# Reading an antibody interface with ribosomal protein uL18

The starting design was an antibody Fv whose heavy and light chains lay across the strands and neighbouring loops of bacterial large ribosomal subunit protein uL18. Every structure and binding effect described here was computed, and none was measured.

Target sequence: MFKKVDRKASRQKKQMSIRNKISGTPERPRLSVFRSNTNIFAQLIDDVNGVTLVSASTIDKALKGSIANGGNIEAAKAVGKAIAERAKEKGIDAIVFDRSGYKYTGRVAALADAAREAGLSF

Starting design: VH: QVQLVQSGAEVKKPGASVKVSCKASGYTFTRHAMHWVRQAPGQGLEWMGYIVPYSGKTKYHQNFKDRVTMTRDTSISTAYMELSRLRSDDTAVYYCARGIPGLGVNSAFEYWGQGTTVTVSS VL: DIVMSQSPSSLSASVGDRVTITCKSSQSIFEDGMGVNRLAWYQQKPGKSPKLLIYWASIRASGVPDRFSGSGSGTDFTLTISSLQPEDFATYYCQQTSNGFTFGQGTKLEIK

Modelled complex:
């Protein structure tokens, strides 16, 4: 006789897998963060069309003159503010945050908090 | 760990079509564009296009857009490239490739399939 | 298309030599918003898939030896191998990813 299938456990596994698939849209793009030892980079990504809508970094033209150290909390806040301001110039008010495997602490949290403070909804 | 495993070698006659598969594992398939690159014997690398697996949206290089179709099946994390009306100068190794995580669609190609040899001869 | 021109097309060198390969784009590939040049370098050995060496013009990919370095900005880029090893004899490609994904024609590095 066939073994009884545990449908509750199967649904729970499927639900967890779906929750791990964060995707951005043109209306609510994905805020993706990449950090190095000396810099931090942010992008708003439209996963539907496969394009970056907005970006900011500690080494971009507008920010590098005002940032002495690209690897610290204050630099991360500057990038978070910049990405939010540039998003609003393009009519983007809401995003989905993707911590990209980083823990929500330190520079990543500072960037996200600054973006939220500057008016992005997430 | 990320792997891209392609279908086996193909021998075709002029005028036929070929469909190459690329099965992805070790990452969230829908978050990253899948690129296709070919290399004729003794020649350089030629970018053919990409597909965004989340939406199925494609971008083709102008040289291929009339003959290439890129598709995917997200339920099995597999991308496909079909090239129609084959000519002898379509003889090449065909690669699938994926970018660096967190850098968007416009990143360099960190992961490559093993290549699929397509030979077009009469 | 942004055209990528590599120089030289081929090069002969000895183990221990310093080697420089150049790549020139037909227009700037510097991205203001990220502050990066979207230029990559690949190594390819016969019968093998390309291997990423450098991205954003100067960042070494994981597992790439220190003897490989990239430099340049805007339209002019250089890959340098500081002390050639036997396993470095291969074909090298640059690639821009700023607008499209075009490759240079390749530079074949041969043992002298």
């Amino acid at each position: 006789m066939f073994k009884k299938v545990d449908r509750k456990a199967s649904r729970q596994k499927k639900q967890m897998s779906i929750r791990n698939k964060i995707s951005g849209t043109p209306e609510r793009p994905r805020l993706s963060v990449f950090r190095s030892n000396t810099n931090i980079f942010a992008q708003l990504i439209d996963d539907v069309n496969g394009v970056t809508l907005v970006s900011a970094s500690t080494i971009d033209k507008a920010l590098k003159g005002s940032i002495a150290n690209g690897g610290n909390i204050e630099a991360a806040k500057a990038v978070g503010k910049a990405i939010a301001e540039r998003a609003k110039e393009k009519g983007i008010d809401a995003i989905v945050f993707d911590r990209s495997g980083y823990k929500y602490t330190g520079r990543v949290a500072a960037l996200a908090d600054a973006a939220r403070e500057a008016g992005l909804s997430f | 760990q990320v792997q891209l495993v392609q279908s086996g070698a193909e021998v075709k006659k002029p005028g036929a079509s070929v469909k190459v598969s690329c099965k992805a594992s070790g990452y969230t398939f829908t978050r990253h564009a899948m690129h296709w690159v070919r290399q004729a014997p003794g020649q350089g690398l030629e970018w053919m296009g990409y597909i965004v697996p989340y939406s199925g949206k494609t971008k083709y290089h102008q040289n291929f857009k009339d003959r290439v179709t890129m598709t995917r099946d997200t339920s099995i994390s597999t991308a496909y490239m079909e090239l129609s009306r084959l000519r002898s100068d379509d003889t090449a190794v065909y690669y699938c490739a994926r970018g660096i995580p967190g850098l968007g669609v416009n990143s360099a190609f960190e992961y490559w399939g093993q290549g699929t040899t397509v030979t077009v001869s009469s | 298309d942004i055209v990528m021109s590599q120089s030289p097309s081929s090069l002969s060198a000895s183990v221990g030599d310093r080697v420089t390969i150049t790549c020139k784009s037909s227009q700037s590939i510097f991205e203001d918003g990220m502050g990066v040049n979207r230029l990559a370098w690949y190594q390819q050995k016969p019968g093998k898939s390309p291997k990423l060496l450098i991205y954003w013009a100067s960042i070494r990919a994981s597992g790439v030896p220190d003897r490989f370095s990239g430099s340049g900005s805007g339209t002019d880029f250089t890959l340098t191998i500081s002390s050639l090893q036997p396993e470095d004899f291969a074909t090298y490609y640059c690639q821009q990813t700023s607008n499209g994904f075009t490759f240079g024609q390749g530079t074949k590095l041969e043992i002298k």

Numbering runs sequentially along each chain, without an antibody numbering scheme, and binder residues are marked heavy or light.

In the starting model, heavy V52, Y54, S55, K57 and V105 gathered around the target stretch from V48 to V51. Heavy R31 formed a salt bridge with target D98, and heavy L103 rested against target F34. From the other chain, light W56 met target F34 and F41, while light M34 settled among target F41, Q43 and S55. Each mutant was made from the running best and compared with it, beginning with this design.

## 1. Light E31->Y

Light E31->Y was predicted to bind much more weakly. The glutamate, in CDR-L1, had only grazed target S55, and with tyrosine there the complex could not be modelled reliably. Losing the charge or adding a ring may have disturbed the loop, but so faint a contact did not explain so large a loss.

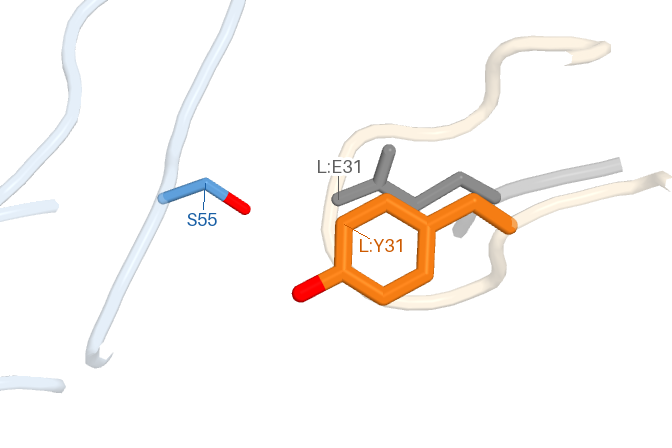
Light E31->Y is shown near target S55, with the old side chain in gray, the new one in orange and the target in blue. Here and below, any dashes link polar atoms that lie close in one sampled model; the text counts only contacts that most of the models share.

## 2. Heavy L103->F

With heavy L103->F, predicted affinity fell. This CDR-H3 leucine had leaned on target F34 while its backbone hydrogen-bonded to target Q43. The mutant had no dependable placement to inspect. Phenylalanine is also hydrophobic, so shape was a plausible culprit: a broad, rigid ring may not fit where the smaller leucine did.

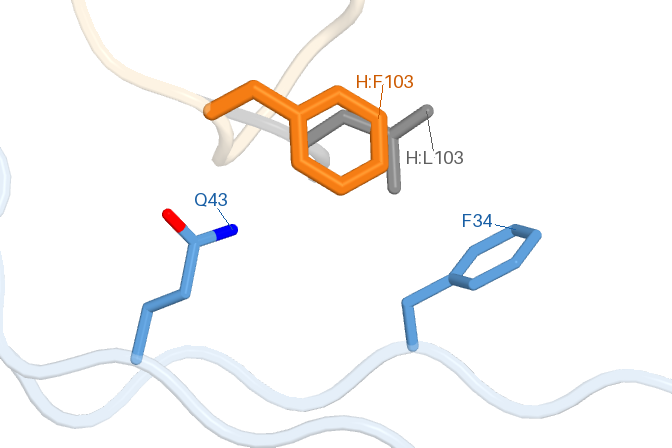
Heavy L103->F is shown with target F34 and Q43.

## 3. Light D32->Y

Light D32->Y underperformed badly in silico, and the starting design remained the running best. The aspartate, in CDR-L1, had made only glancing contact with target D60 and K61. A small acid may suit the neighbourhood of that lysine or help shape its own loop, but the mutant's position was too uncertain to confirm either idea.

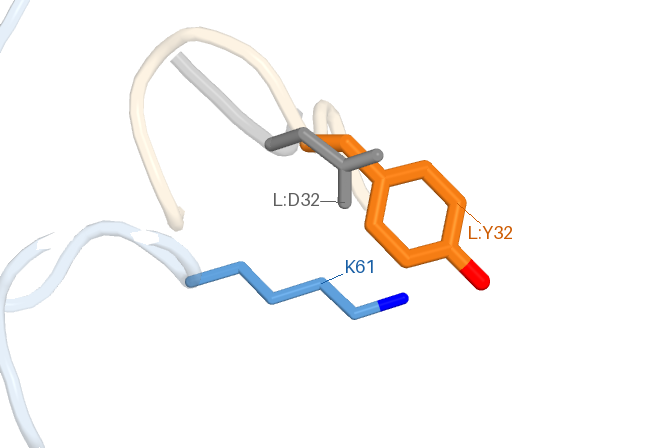
Light D32->Y, laid onto the earlier design's pose, is shown beside target K61.

## 4. Light I59->F

The light I59->F mutant was predicted to bind more tightly and became the running best. Isoleucine at this CDR-L2 position had made no lasting contact with the target, whereas phenylalanine reached target F41. The longer aromatic side chain probably extended the hydrophobic patch that light M34 and W56 already formed around that strand residue. Light F59 was carried forward.

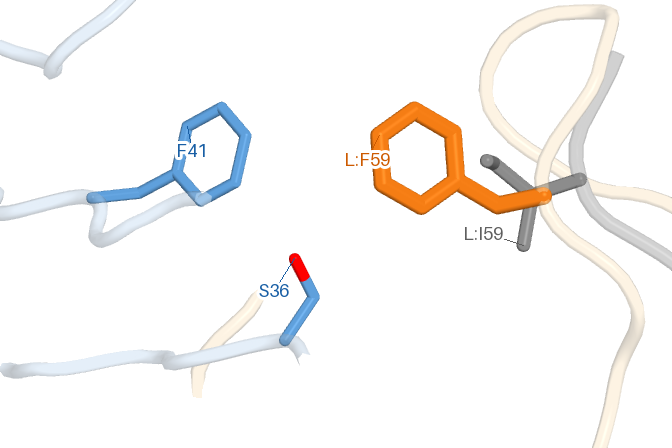
Light I59->F is shown with target S36 and F41.

## 5. Heavy K57->I

Heavy K57->I was predicted to be harmless, but it brought no clear gain and was not kept. The CDR-H2 lysine had both lain against target N49 and hydrogen-bonded to it. Isoleucine preserved the packing and gave up the bond. That suggested the bond was worth little, as often happens when water can satisfy the same polar groups.

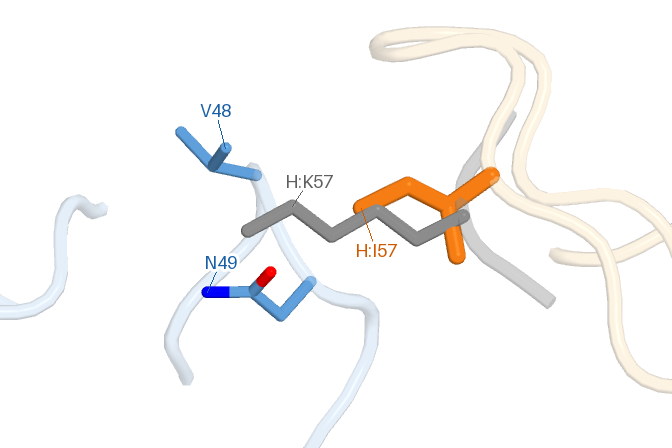
Heavy K57->I is shown beside target V48 and N49.

## 6. Heavy S55->L + light G33->K

Heavy S55->L + light G33->K gave a poorer predicted binder. In CDR-H2, leucine still touched target V48 but could not supply the serine's hydrogen bond to that residue's backbone. In CDR-L1, lysine retained the backbone hydrogen bond to target S55 that glycine made in the running best.

Elsewhere, heavy V105 lost contact with target V51, while the backbones of heavy R31 and G102 gained bonds to target R30 and Q43, respectively. The missing hydroxyl could have mattered, though its effect could not be separated from that of replacing the glycine.

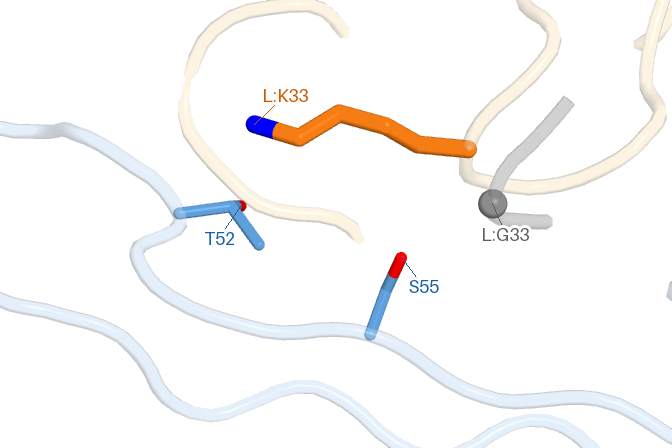
Light G33->K is shown with target T52 and S55.

## 7. Heavy S55->T + light M34->W

Predicted affinity fell sharply with heavy S55->T + light M34->W, and no trustworthy arrangement of the complex emerged. Threonine retains a hydroxyl like the one that had bonded to the backbone of target V48, although it adds a branch. The CDR-L1 methionine had fitted among target F41, Q43 and S55, with its backbone bonded to target S57. Tryptophan may have been too bulky for a site occupied by a flexible chain, but neither change was tested alone.

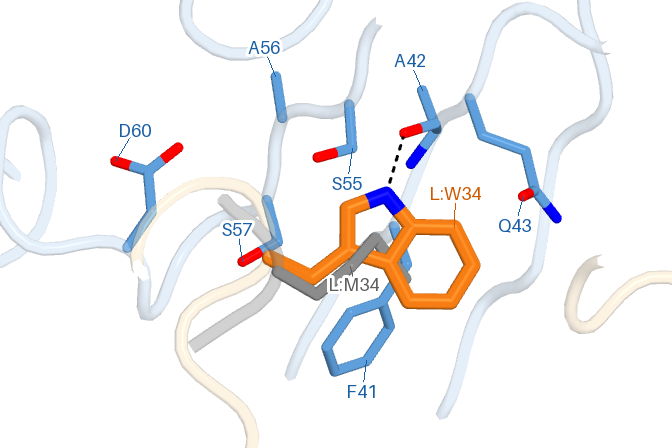
Light M34->W is shown among target residues including F41, Q43, S55 and S57.

## 8. Heavy P101->M + light F59->V

Together, heavy P101->M + light F59->V were predicted to be harmful. The CDR-H3 proline had brushed target F34, and methionine found no stable partner. Valine gave up the contact with target F41, and the backbone bond from light G33 to target S55 also disappeared. The result agreed with mutant 4, where a shorter, branched side chain had likewise been the poorer option at light 59, though the heavy change may have contributed.

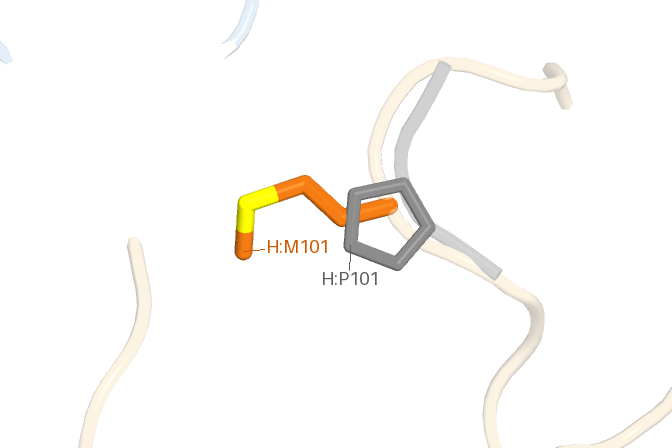
Heavy P101->M is shown with no target residue close enough to be drawn.

## 9. Heavy V52->N + light G33->N

The heavy V52->N + light G33->N mutant was predicted to bind more weakly. In CDR-H2, valine's packing against target G50 gave way to a hydrogen bond with the backbone of target D47. Light N33 kept the backbone bond to target S55, and light D32 gained packing and a backbone bond with target K61.

However, heavy R31 no longer rested against target I22 and R30, nor heavy K57 against target N49. One reading was that the new contacts did not repay the lost heavy-chain packing.

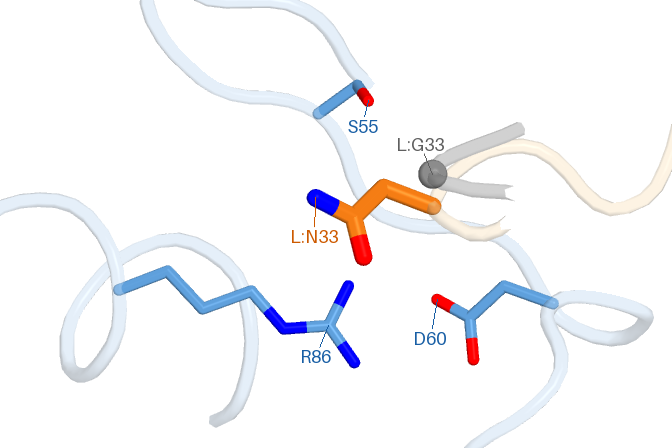
Light G33->N is shown with target S55, D60 and R86.

## 10. Heavy V105->S + light G33->Y

Heavy V105->S + light G33->Y underperformed the running best in silico. The CDR-H3 valine had covered target G50 and V51; serine stayed against V51 and hydrogen-bonded to the backbone of G50. Tyrosine reached target R86 on a helix but lost the backbone bond to target S55, while light D32 gained a backbone bond with target K61. Either reduced hydrophobic cover or a shifted CDR-L1 could have been responsible.

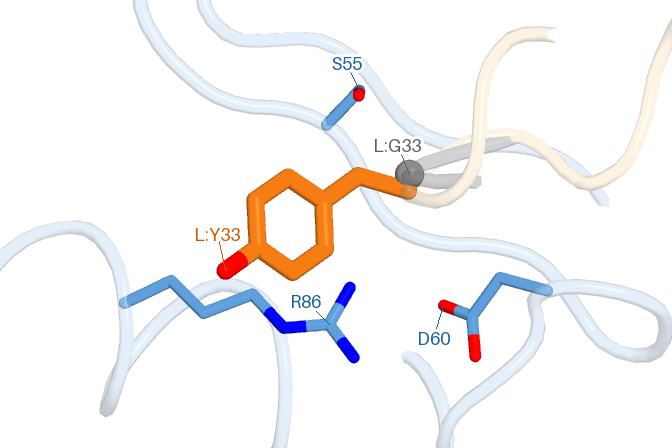
Light G33->Y is shown near target S55, D60 and R86.

## 11. Heavy K57->I + heavy A108->S

Predicted affinity was essentially unchanged by heavy K57->I + heavy A108->S, and neither change was carried forward. Isoleucine again touched target N49 without the lysine's hydrogen bond. Heavy 108, in CDR-H3, made no consistent target contact as either alanine or serine. Read alongside mutant 5, this suggested that the added hydroxyl made little difference.

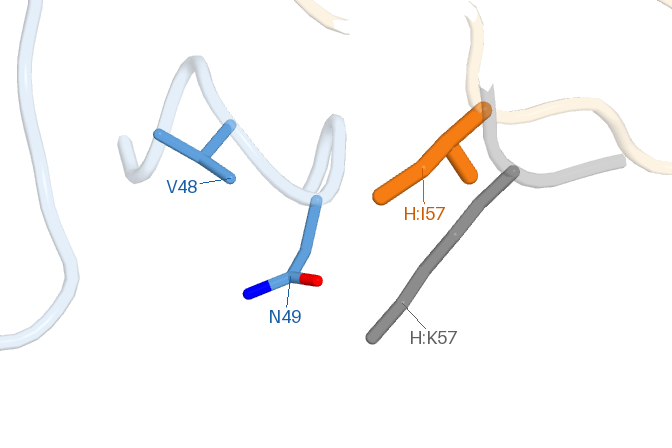
Heavy K57->I is shown with target V48 and N49.

## 12. Heavy Y54->H + light G33->K

Heavy Y54->H + light G33->K was a poorer predicted binder. The CDR-H2 tyrosine had lain against target S23 and V48, whereas histidine met D47 and V48, and heavy K57 lost its hold on target N49. Light K33 lacked the backbone bond to target S55 and sat near target K90, where like charges could repel.

Repulsion could not be the whole story at light 33, since neutral asparagine and tyrosine had also accompanied predicted losses. Glycine's backbone freedom may have mattered, although each replacement came with a second change.

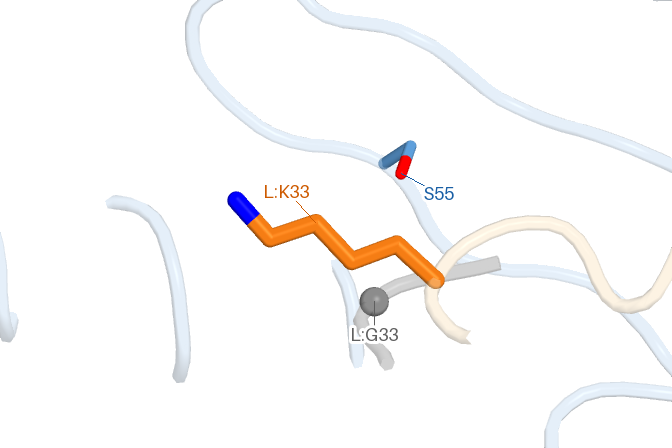
Light G33->K is shown beside target S55.

## 13. Light E31->H + light M34->N

Light E31->H + light M34->N was predicted to be very harmful, and the mutant could not be placed on the target with confidence. The glutamate had only skimmed target S55, while the methionine had nestled against target F41, Q43 and S55. Short, polar asparagine would be unlikely to reproduce that packing. Still, mutant 1 had shown that changing light E31 alone could be costly, so the blame remained open.

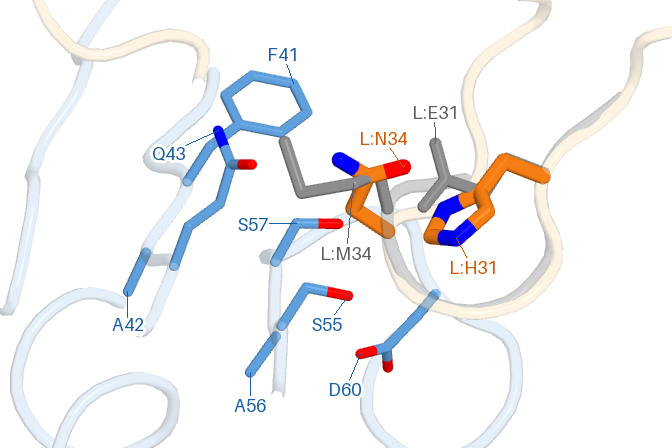
Light E31->H + light M34->N is shown with target residues including F41, Q43, S55 and S57.

## 14. Heavy P101->E + light E31->Y

With heavy P101->E + light E31->Y, predicted affinity rose, and both changes joined light F59 in the running best. Tyrosine turned a marginal contact with target S55 into a hydrogen bond. Glutamate exchanged proline's slight contact with target F34 for a position near target D98, a pairing of like charges that did not explain a gain.

It was tempting to credit the tyrosine, but the same change had been predicted to be very harmful in mutant 1. Its effect apparently depended on context, which now included heavy E101 and light F59, so the credit belonged to the combination.

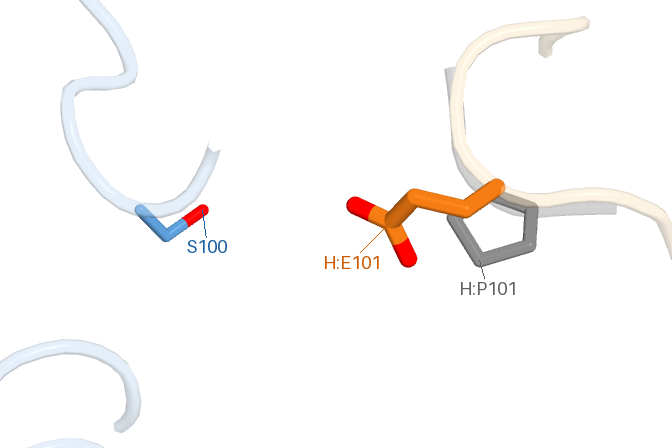
Heavy P101->E is shown near target S100.

## 15. Heavy R31->N + light V36->D

Heavy R31->N + light V36->D was predicted to bind far more weakly and was not kept. The CDR-H1 arginine had formed a salt bridge with target D98, bonded to the backbone of target I22 and lain against target R30 despite their shared charge. The CDR-L1 valine had touched target F41. The mutant gave no reliable model, but asparagine cannot form that salt bridge, and aspartate is a poor partner for a hydrophobic ring. Either loss could have been serious.

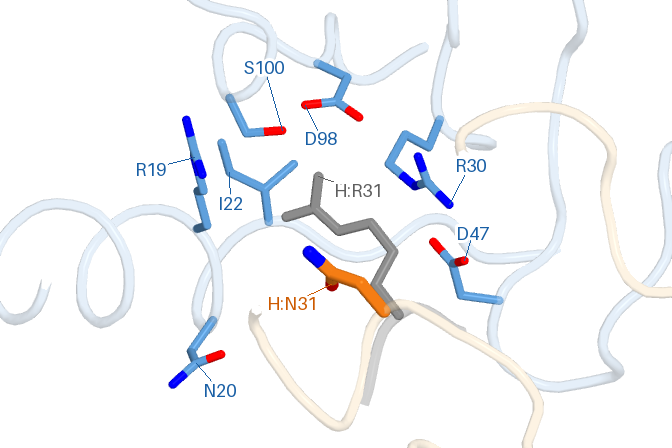
Heavy R31->N, laid onto the earlier design's pose, is shown with target residues including I22, R30 and D98.

## The overall best and what the predictions favor

The overall best was mutant 14, carrying heavy P101->E + light E31->Y + light I59->F. It was a far better predicted binder than the start, and its interface was modelled with moderate confidence.

Final design: VH: QVQLVQSGAEVKKPGASVKVSCKASGYTFTRHAMHWVRQAPGQGLEWMGYIVPYSGKTKYHQNFKDRVTMTRDTSISTAYMELSRLRSDDTAVYYCARGIEGLGVNSAFEYWGQGTTVTVSS VL: DIVMSQSPSSLSASVGDRVTITCKSSQSIFYDGMGVNRLAWYQQKPGKSPKLLIYWASFRASGVPDRFSGSGSGTDFTLTISSLQPEDFATYYCQQTSNGFTFGQGTKLEIK

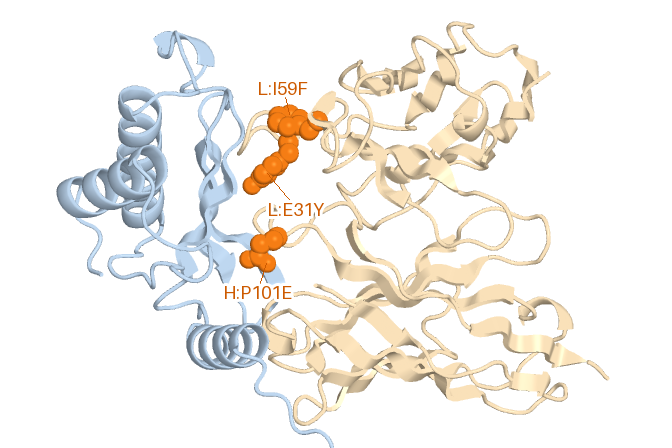
The whole final complex is shown with the target in pale blue, the binder in pale orange and the side chains that differ from the start as orange spheres.

The predictions favored hydrophobic cover over target F34 and F41. The clearest evidence was for phenylalanine at light 59, which worked alongside light M34, V36, Y55 and W56 and heavy L103. Around target V48 to V51, the preferred design held valines at heavy 52 and 105, tyrosine at heavy 54 and a small hydrogen-bond donor at heavy 55, while heavy 57 tolerated lysine or isoleucine. It also kept arginine at heavy 31 facing target D98, and glycine at light 33. Tyrosine at light 31 was favored only in the company of heavy E101 and light F59.

The predictions argued against a bulky ring at heavy 103 or light 32. Less directly, because the changes came in pairs, they also argued against replacing light G33 or the flexible light M34, removing the salt bridge, putting a charge against target F41, or trading snug hydrophobic contacts for extra hydrogen bonds.